# Designing a minibinder against archaeal ribosomal protein uL30

The target was uL30, a protein of the large ribosomal subunit in Archaea, or possibly one domain of it.

Target sequence: MFAVVRMRGTVDVHRKIKETLKMLRLHKRYHCVVIPDTPSYRGMLQVVKDYVAYGEINAETLALLLRLRGRLTGNRKLTDEYVKEKTGYETIEEFAKAVVEGKASLKDLPDLKPVFRLHPPRKGIKNIKWHYPRGNLGYHGEEINRLLYKMR

Starting design, a 93-residue minibinder: EEYYYYDEEDRRAMLKDIKIYARIIRKLIRRARREGDRRLLRRAKRYLRKYKRLSRAFLAGEPGGYIILWDFENEIEGLFDEEGIDFYELYYQ

Backbone model:
């Protein structure tokens, strides 16, 4: 399970990169999507690696994003009641754990908007133009969770 | 104070967005007028006035102007979602 955050705007960006960002629904800096780890998505991430930060999201971080930034169609907040009704899990936190463990999917919430609109990161992040660990681009492994926390 | 990351790429993107968001809100105003939706019309006009005010504050370099404008852009996108309108279809026009 990858979280992918768009970290760069685009001036003079190659058409293939632009199209891939649009397919990922990453329209704006600091937007974030959570996607399964598949060969298809890994291929897309390679195309956009100079424009995004990504890595393995944990259950705690996914629950935080869902609770703070999760929106349903009609700009409604995601709630425990909605999660229970649609999935049977009692809370957002239980559902997030199940999703990270592969027992459930974000698509089990049919009205959930696919993009988390994150806040710009708090100060103390590394250079945005370099790849991790020197900067904030590309594959972060589990360190993506620390970046997402700064953007919550 | 500067608790948030902000660079030249952020500034350039915001300068572009100021024009685009204002255009899109004006489209919503025209739609509300055509449809006689007085409540939406008043709300969309309020959003446009606030967006212009926050944009001027950002352009003038007022403290926190970037983050305040950023937060309100999310509220604008939320308004379009409430109305069932795909904001990013309009954004790329």
């Amino acid at each position: 399970m990858f979280a992918v955050v768009r970290m760069r705007g685009t001036v003079d960006v190659h058409r293939k990169i632009k199209e891939t960002l649009k397919m990922l629904r990453l329209h704006k800096r600091y937007h974030c999507v959570v996607i399964p780890d598949t060969p298809s998505y890994r291929g897309m991430l390679q195309v956009v690696k100079d424009y995004v930060a990504y890595g393995e999201i944990n259950a705690e971080t996914l629950a935080l994003l869902l609770r703070l930034r999760g929106r349903l169609t009609g700009n409604r907040k995601l709630t425990d009641e909605y999660v229970k009704e649609k999935t049977g899990y009692e809370t957002i936190e239980e559902f997030a754990k199940a999703v990270v463990e592969g027992k459930a999917s974000l698509k089990d919430l049919p009205d959930l908007k696919p993009v988390f609109r994150l806040h710009p990161p708090r100060k103390g992040i590394k250079n945005i133009k370099w790849h991790y660990p020197r900067g904030n681009l590309g594959y972060h492994g589990e360190e993506i969770n620390r970046l997402l926390y700064k953007m919550r | 104070e500067e608790y948030y990351y902000y660079d030249e790429e952020d500034r350039r993107a915001m300068l572009k967005d100021i024009k685009i968001y204002a255009r899109i809100i004006r489209k919503l105003i025209r739609r509300a007028r055509r449809e006689g939706d007085r409540r939406l019309l008043r709300r969309a006009k309020r959003y446009l006035r606030k967006y212009k005010r926050l944009s001027r504050a950002f352009l003038a370099g007022e403290p926190g102007g970037y983050i305040i404008l950023w937060d309100f852009e999310n509220e604008i996108e939320g308004l379009f979602d409430e109305e069932g309108i795909d904001f990013y279809e309009l954004y790329y026009q």

The site on the target consisted mostly of loops, including those bearing R8, H27 to R29, R71 to N75, and K113 to I128. K22 sat on a helix, and Y30 and H31 on a strand.

Every complex described here was a computer model, and every binding outcome a prediction drawn from such models, with nothing measured. Each step edited the current lead, meaning the best design up to that point, and was judged against it. Edits always refer to binder residues.

## Step 1: E77R

The predicted effect of E77R was strongly negative. In the starting design, E77 on binder helix 3 formed salt bridges with target K28 and R117. With arginine there, the binder could not be placed reliably. Putting a positive charge beside those basic residues probably replaced attraction with repulsion. The starting design remained the current lead.

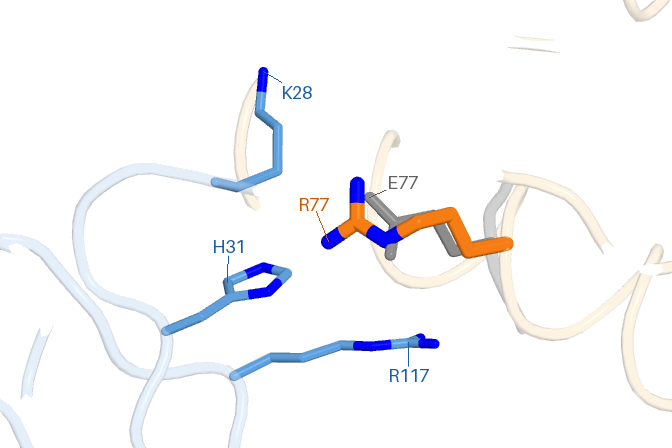
E77R is shown near target K28, H31 and R117, with the old side chain gray, the new one orange and target residues blue. Each close-up shows one of several predicted models, with close polar atoms joined by dashes; the text follows the consensus of the predictions, so the two can differ.

## Step 2: E77W

E77W was far inferior by the score and was dropped. Again, no trustworthy complex emerged. Tryptophan is uncharged, so repulsion alone could not explain both results. Both replacements were larger than glutamate and removed its pairing with target K28 and R117, suggesting that this position needed the acid.

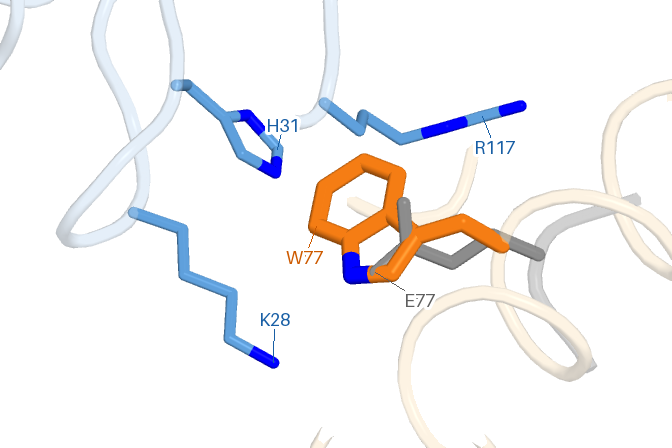
E77W is shown with target K28, H31 and R117.

## Step 3: E1D and W70Y

Together, E1D and W70Y had a positive predicted effect, and both entered the current lead. At the binder's N-terminus, E1 had lacked a stable contact, and D1 only grazed target K126. On helix 3, W70 had rested against target K28, Y30 and P120. Y70 kept those contacts, packed against target R29 and hydrogen-bonded to its backbone.

Nearby, binder Y66 gained a hydrogen bond to target R29, while binder D7 lost its salt bridge to it. The tyrosine hydroxyl at position 70 may have helped, but neither edit could be credited separately.

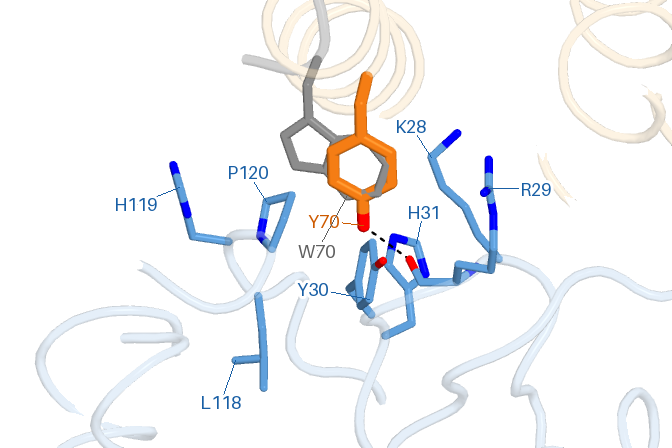
W70Y is shown with target K28 to H31 and L118 to P120.

## Step 4: D81Y

D81Y proved inferior by the score, leaving the current lead unchanged. D81, on helix 3, had formed salt bridges with target K113 and R117 and lain against N75. Tyrosine instead packed on target T73, K113 and P114 and hydrogen-bonded to the L112 backbone, and the binder shifted on the target. The new packing apparently did not repay the lost charge pairing.

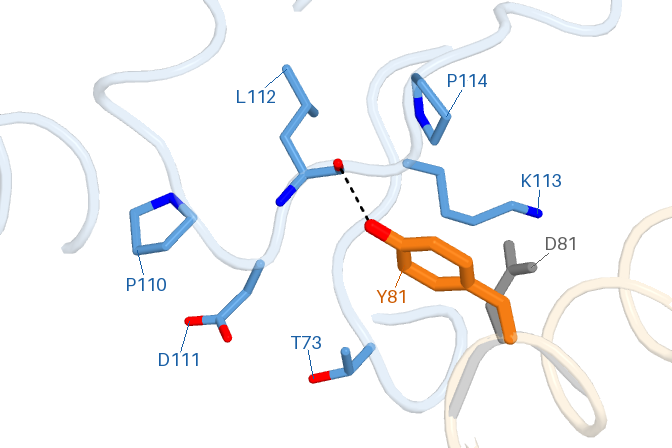
D81Y is shown with target T73 and P110 to P114, the old binder overlaid on the new pose.

## Step 5: M14Q and D81L

For M14Q with D81L, the predicted effect was strongly negative, and neither was kept. M14, on helix 1, had made no lasting contact with the target, whereas D81 had paired with target K113 and R117. The variant gave no dependable binding arrangement. Loss of the acid was a plausible cause, consistent with step 4, although M14Q might also have disturbed the binder's fold.

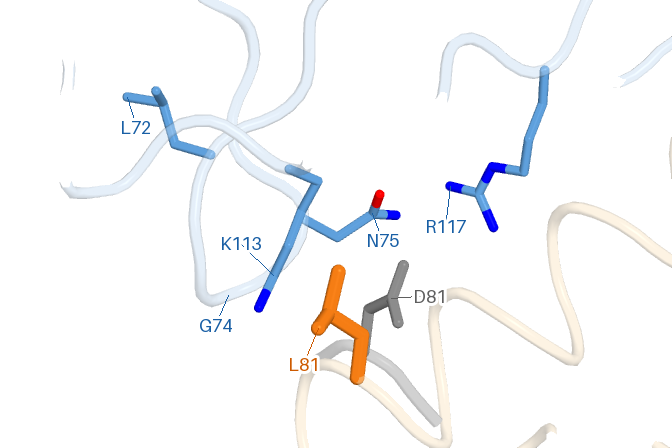
D81L is shown with target L72, G74, N75, K113 and R117.

## Step 6: Y92W

Y92W had a negative predicted effect and was set aside. Y92, on helix 4, had packed against target K22 and H27 and hydrogen-bonded to H27. Tryptophan kept the K22 contact and the hydrogen bond but no longer packed on H27, while binder E77 gained a salt bridge to target K28. These changes did not clearly explain the decline; the larger ring may have fitted awkwardly.

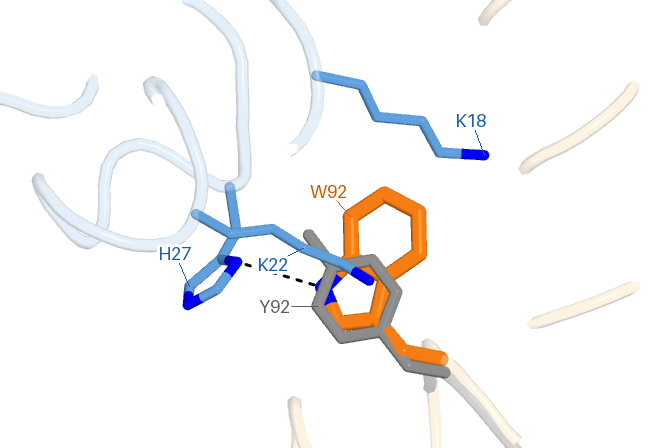
Y92W is shown with target K18, K22 and H27.

## Step 7: Y66F

Y66F was superior by the score and joined the current lead. Y66, on helix 3, had hydrogen-bonded to target R29. Phenylalanine, lacking the hydroxyl, gave up that bond and only brushed target P120. The contacts did not account for the gain, but they showed that a modelled hydrogen bond need not be worth keeping.

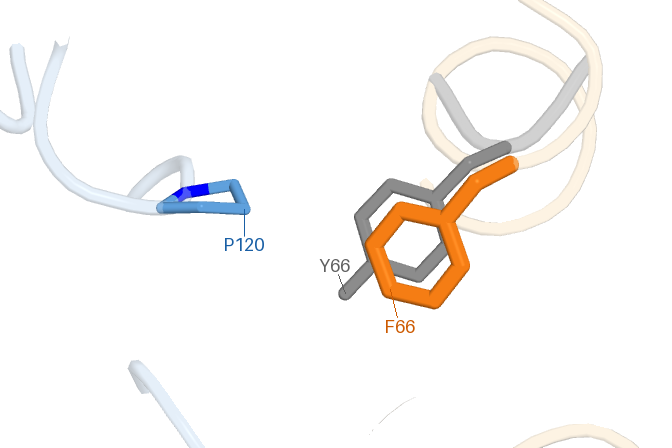
Y66F is shown with target P120, the old binder overlaid on the new pose.

## Step 8: D10Q

The predicted effect of D10Q was neutral, so D10 stayed. This helix 1 aspartate had packed on target R29 and Y30, forming a salt bridge with the former and a hydrogen bond with the latter. Glutamine packed on target R8, R29 and I128 and hydrogen-bonded to R29 and the G9 backbone. Binder D7 also gained a salt bridge to target K129. The new polar contacts seemed to offset the old ones.

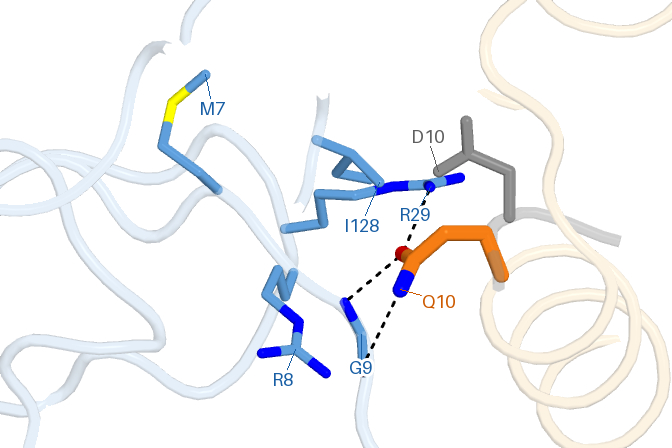
D10Q is shown with target M7, R8, G9, R29 and I128, the old binder overlaid on the new pose.

## Step 9: N74E

With N74E the predicted effect was positive, and the edit was carried forward. N74, on helix 3, had packed against target R117 and hydrogen-bonded to it. Glutamate still lay against R117, added packing on target N75 and formed a salt bridge with target R71. Binder E9 also gained packing on target R8. The longer, negatively charged side chain probably helped by reaching a basic residue that asparagine had left unpaired.

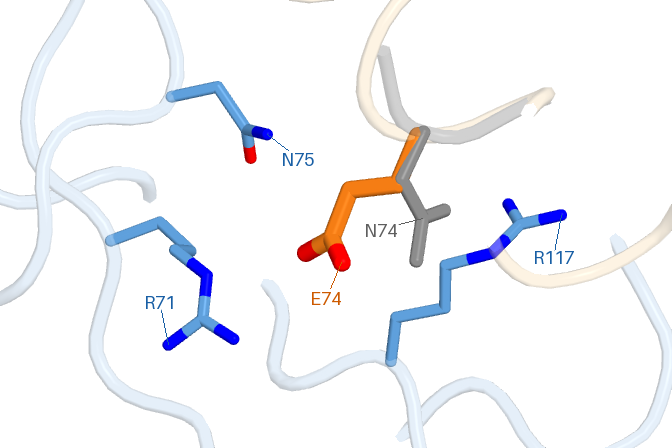
N74E is shown with target R71, N75 and R117.

## Step 10: Y5R

Y5R was level with the current lead by the score and was not adopted. Y5, in the N-terminal loop, had by now only faint contact with target P120 and G124, and arginine found no steady partner. Neighbouring binder Y4 gained contacts with target Y30 and P120, while binder D10 lost packing on R29. Position 5 appeared to contribute little.

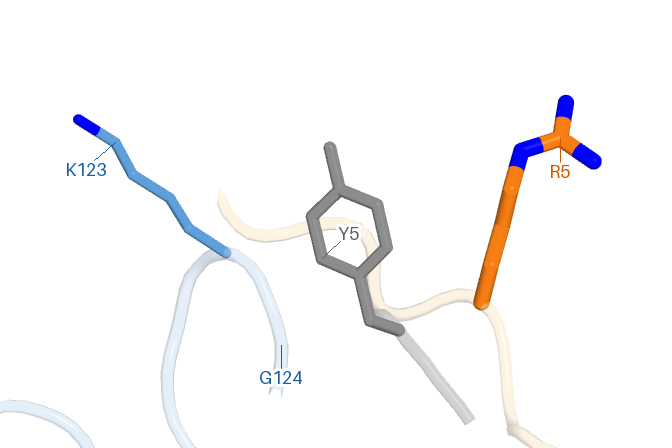
Y5R is shown with target K123 and G124.

## Step 11: Y5Q

Y5Q made no appreciable difference by the score, and Y5 was retained. Glutamine exchanged the tyrosine's light contacts for a glancing one with target K123. Binder E9 gained a salt bridge to target R8, and D10 again lost packing on R29. Tolerance of aromatic, basic and neutral polar side chains suggested a peripheral position.

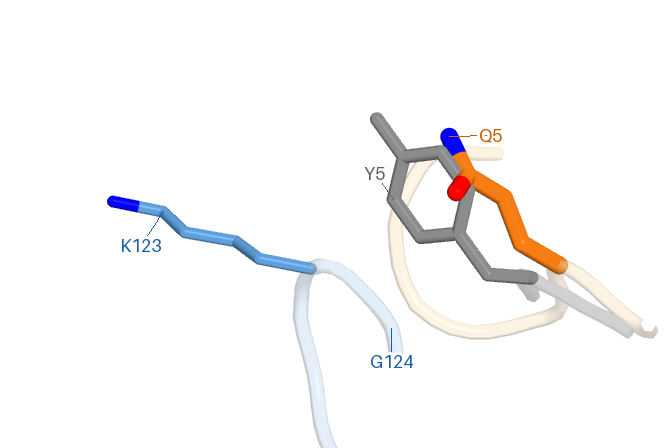
Y5Q is shown with target K123 and G124.

## Step 12: G78L

The predicted effect of G78L was negative, and it was rejected. G78, on helix 3, had sat just within reach of target G74 and N75. Leucine packed against target N75 and K113, but binder E74 lost its own packing on N75. A bulky hydrophobic group probably crowded this polar patch, despite adding contact.

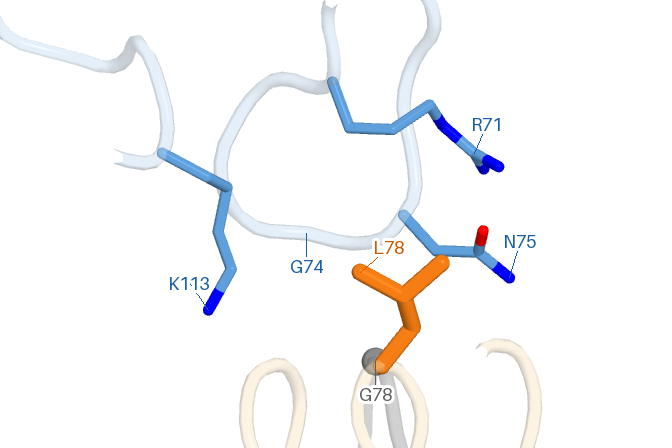
G78L is shown with target R71, G74, N75 and K113.

## Step 13: D10Y and E82Q

The combination of D10Y and E82Q was inferior by the score and went no further. Y10 still packed on target R29 and Y30 but lacked the aspartate's salt bridge and hydrogen bond. On helix 3, E82 had hardly reached target G74, whereas Q82 packed against it and hydrogen-bonded to its backbone. Binder E9 lost packing on target R8 and R29 and its bond to G9, though it gained a salt bridge to R8.

Since D10Q had been tolerated, lost charge at position 10 was not a sufficient explanation. Lost hydrogen bonding or added bulk might have mattered, as might E82Q.

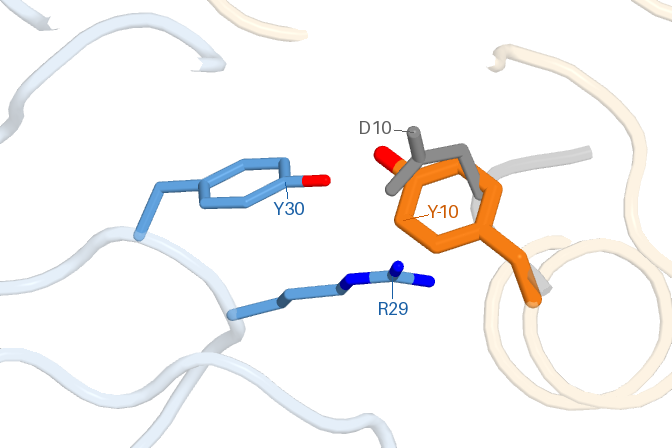
D10Y is shown with target R29 and Y30.

## Step 14: D17Q and F66Y

D17Q with F66Y had a strongly negative predicted effect, so the current lead stood. D17, on helix 1, had formed a salt bridge with target K28; glutamine merely packed against it. Y66 lay on target Y30 and P120, making more contact than F66 had, and binder E9 lost its salt bridge to target R29. Both edits could have contributed, since one removed a charge pair and the other reversed the gain of step 7.

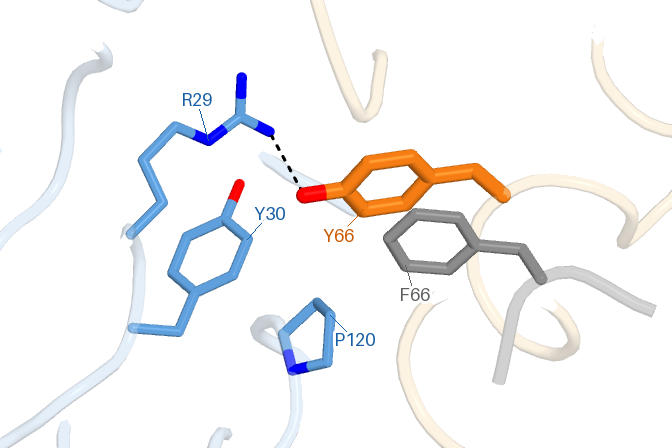
F66Y is shown with target R29, Y30 and P120.

## Step 15: Y70W

For Y70W the predicted effect was neutral, and Y70 stayed. In the current lead, Y70 now packed along target R117, L118 and H119, with backbone hydrogen bonds involving R117 and L118. Tryptophan kept those bonds and packed on target K28, Y30 and R117 instead. Either ring seemed adequate in this background, a further reason not to attribute step 3 to tyrosine alone.

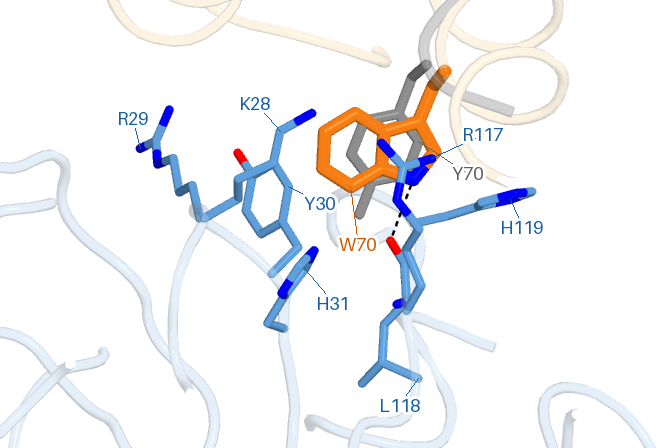
Y70W is shown with target K28 to H31 and R117 to H119.

## Step 16: Y92L

Y92L was comparable to the current lead by the score and was not taken up. Leucine preserved the packing on target K22 but lost all of the tyrosine's contact with H27. Elsewhere, binder Y4 gained contact with target H119, and binder Y88 with H31. The H27 contact thus looked dispensable, making tryptophan's size the likelier problem in step 6.

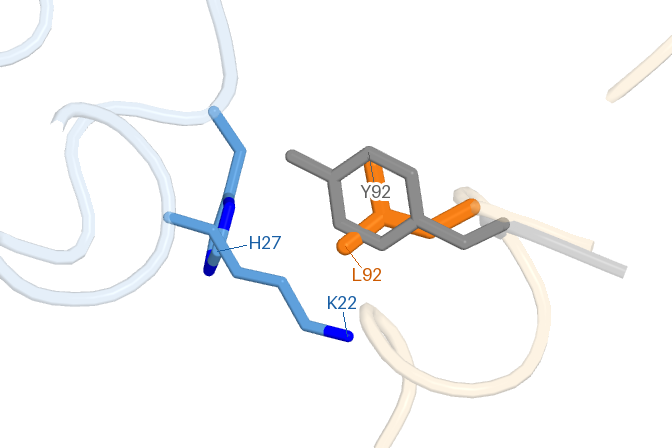
Y92L is shown with target K22 and H27.

## Step 17: Y5I and F66V

Y5I with F66V was far inferior by the score, and both were discarded. I5 packed on target K123, replacing the tyrosine's faint contacts. V66 lost the light touch of F66 on target P120, and binder Y70 stopped packing on target L118. Because position 5 had tolerated other edits, suspicion fell on valine, which favors helices less and may have supported Y70 poorly. The pairing left that unproven.

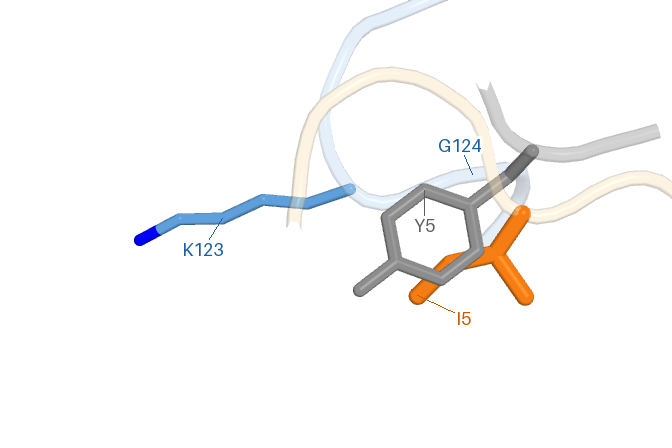
Y5I is shown with target K123 and G124.

## The final design and what the target wants

The best design was the one reached in step 9, carrying E1D, Y66F, W70Y and N74E. It was far superior to the start by the score, and its interface was predicted with confidence.

Final sequence: DEYYYYDEEDRRAMLKDIKIYARIIRKLIRRARREGDRRLLRRAKRYLRKYKRLSRAFLAGEPGGFIILYDFEEEIEGLFDEEGIDFYELYYQ

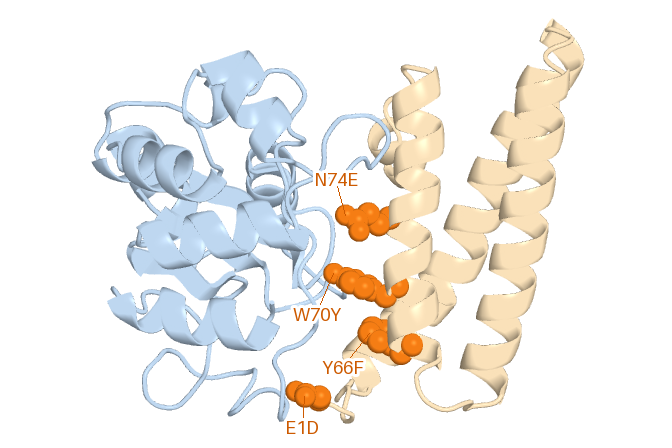
The whole final complex is shown with the target pale blue, the binder pale orange and the side chains that differ from the start as orange spheres.

The predictions favored an acidic face on binder helix 3 against the target's basic loops. In the final model, binder E73 paired with target K28 and R117, E74 with R71, E77 with R117, and D81 with K113. The evidence for acids was clearest at positions 74, 77 and 81; E73 was never edited. Binder D7, E9 and D10 surrounded target R29, and D17 paired with target K28, although neutral glutamine also served at position 10.

Alongside these charges, the predictions favored phenylalanine at binder position 66, tyrosine or tryptophan at 70, and tyrosine or leucine at 92 against target K22. Position 5 accepted varied side chains. They disfavored replacing the acids at 77 or 81, putting leucine in place of glycine at 78, and enlarging position 92 to tryptophan. Across the steps, matching charge and leaving room near the target's loops appeared to matter more than simply adding contacts.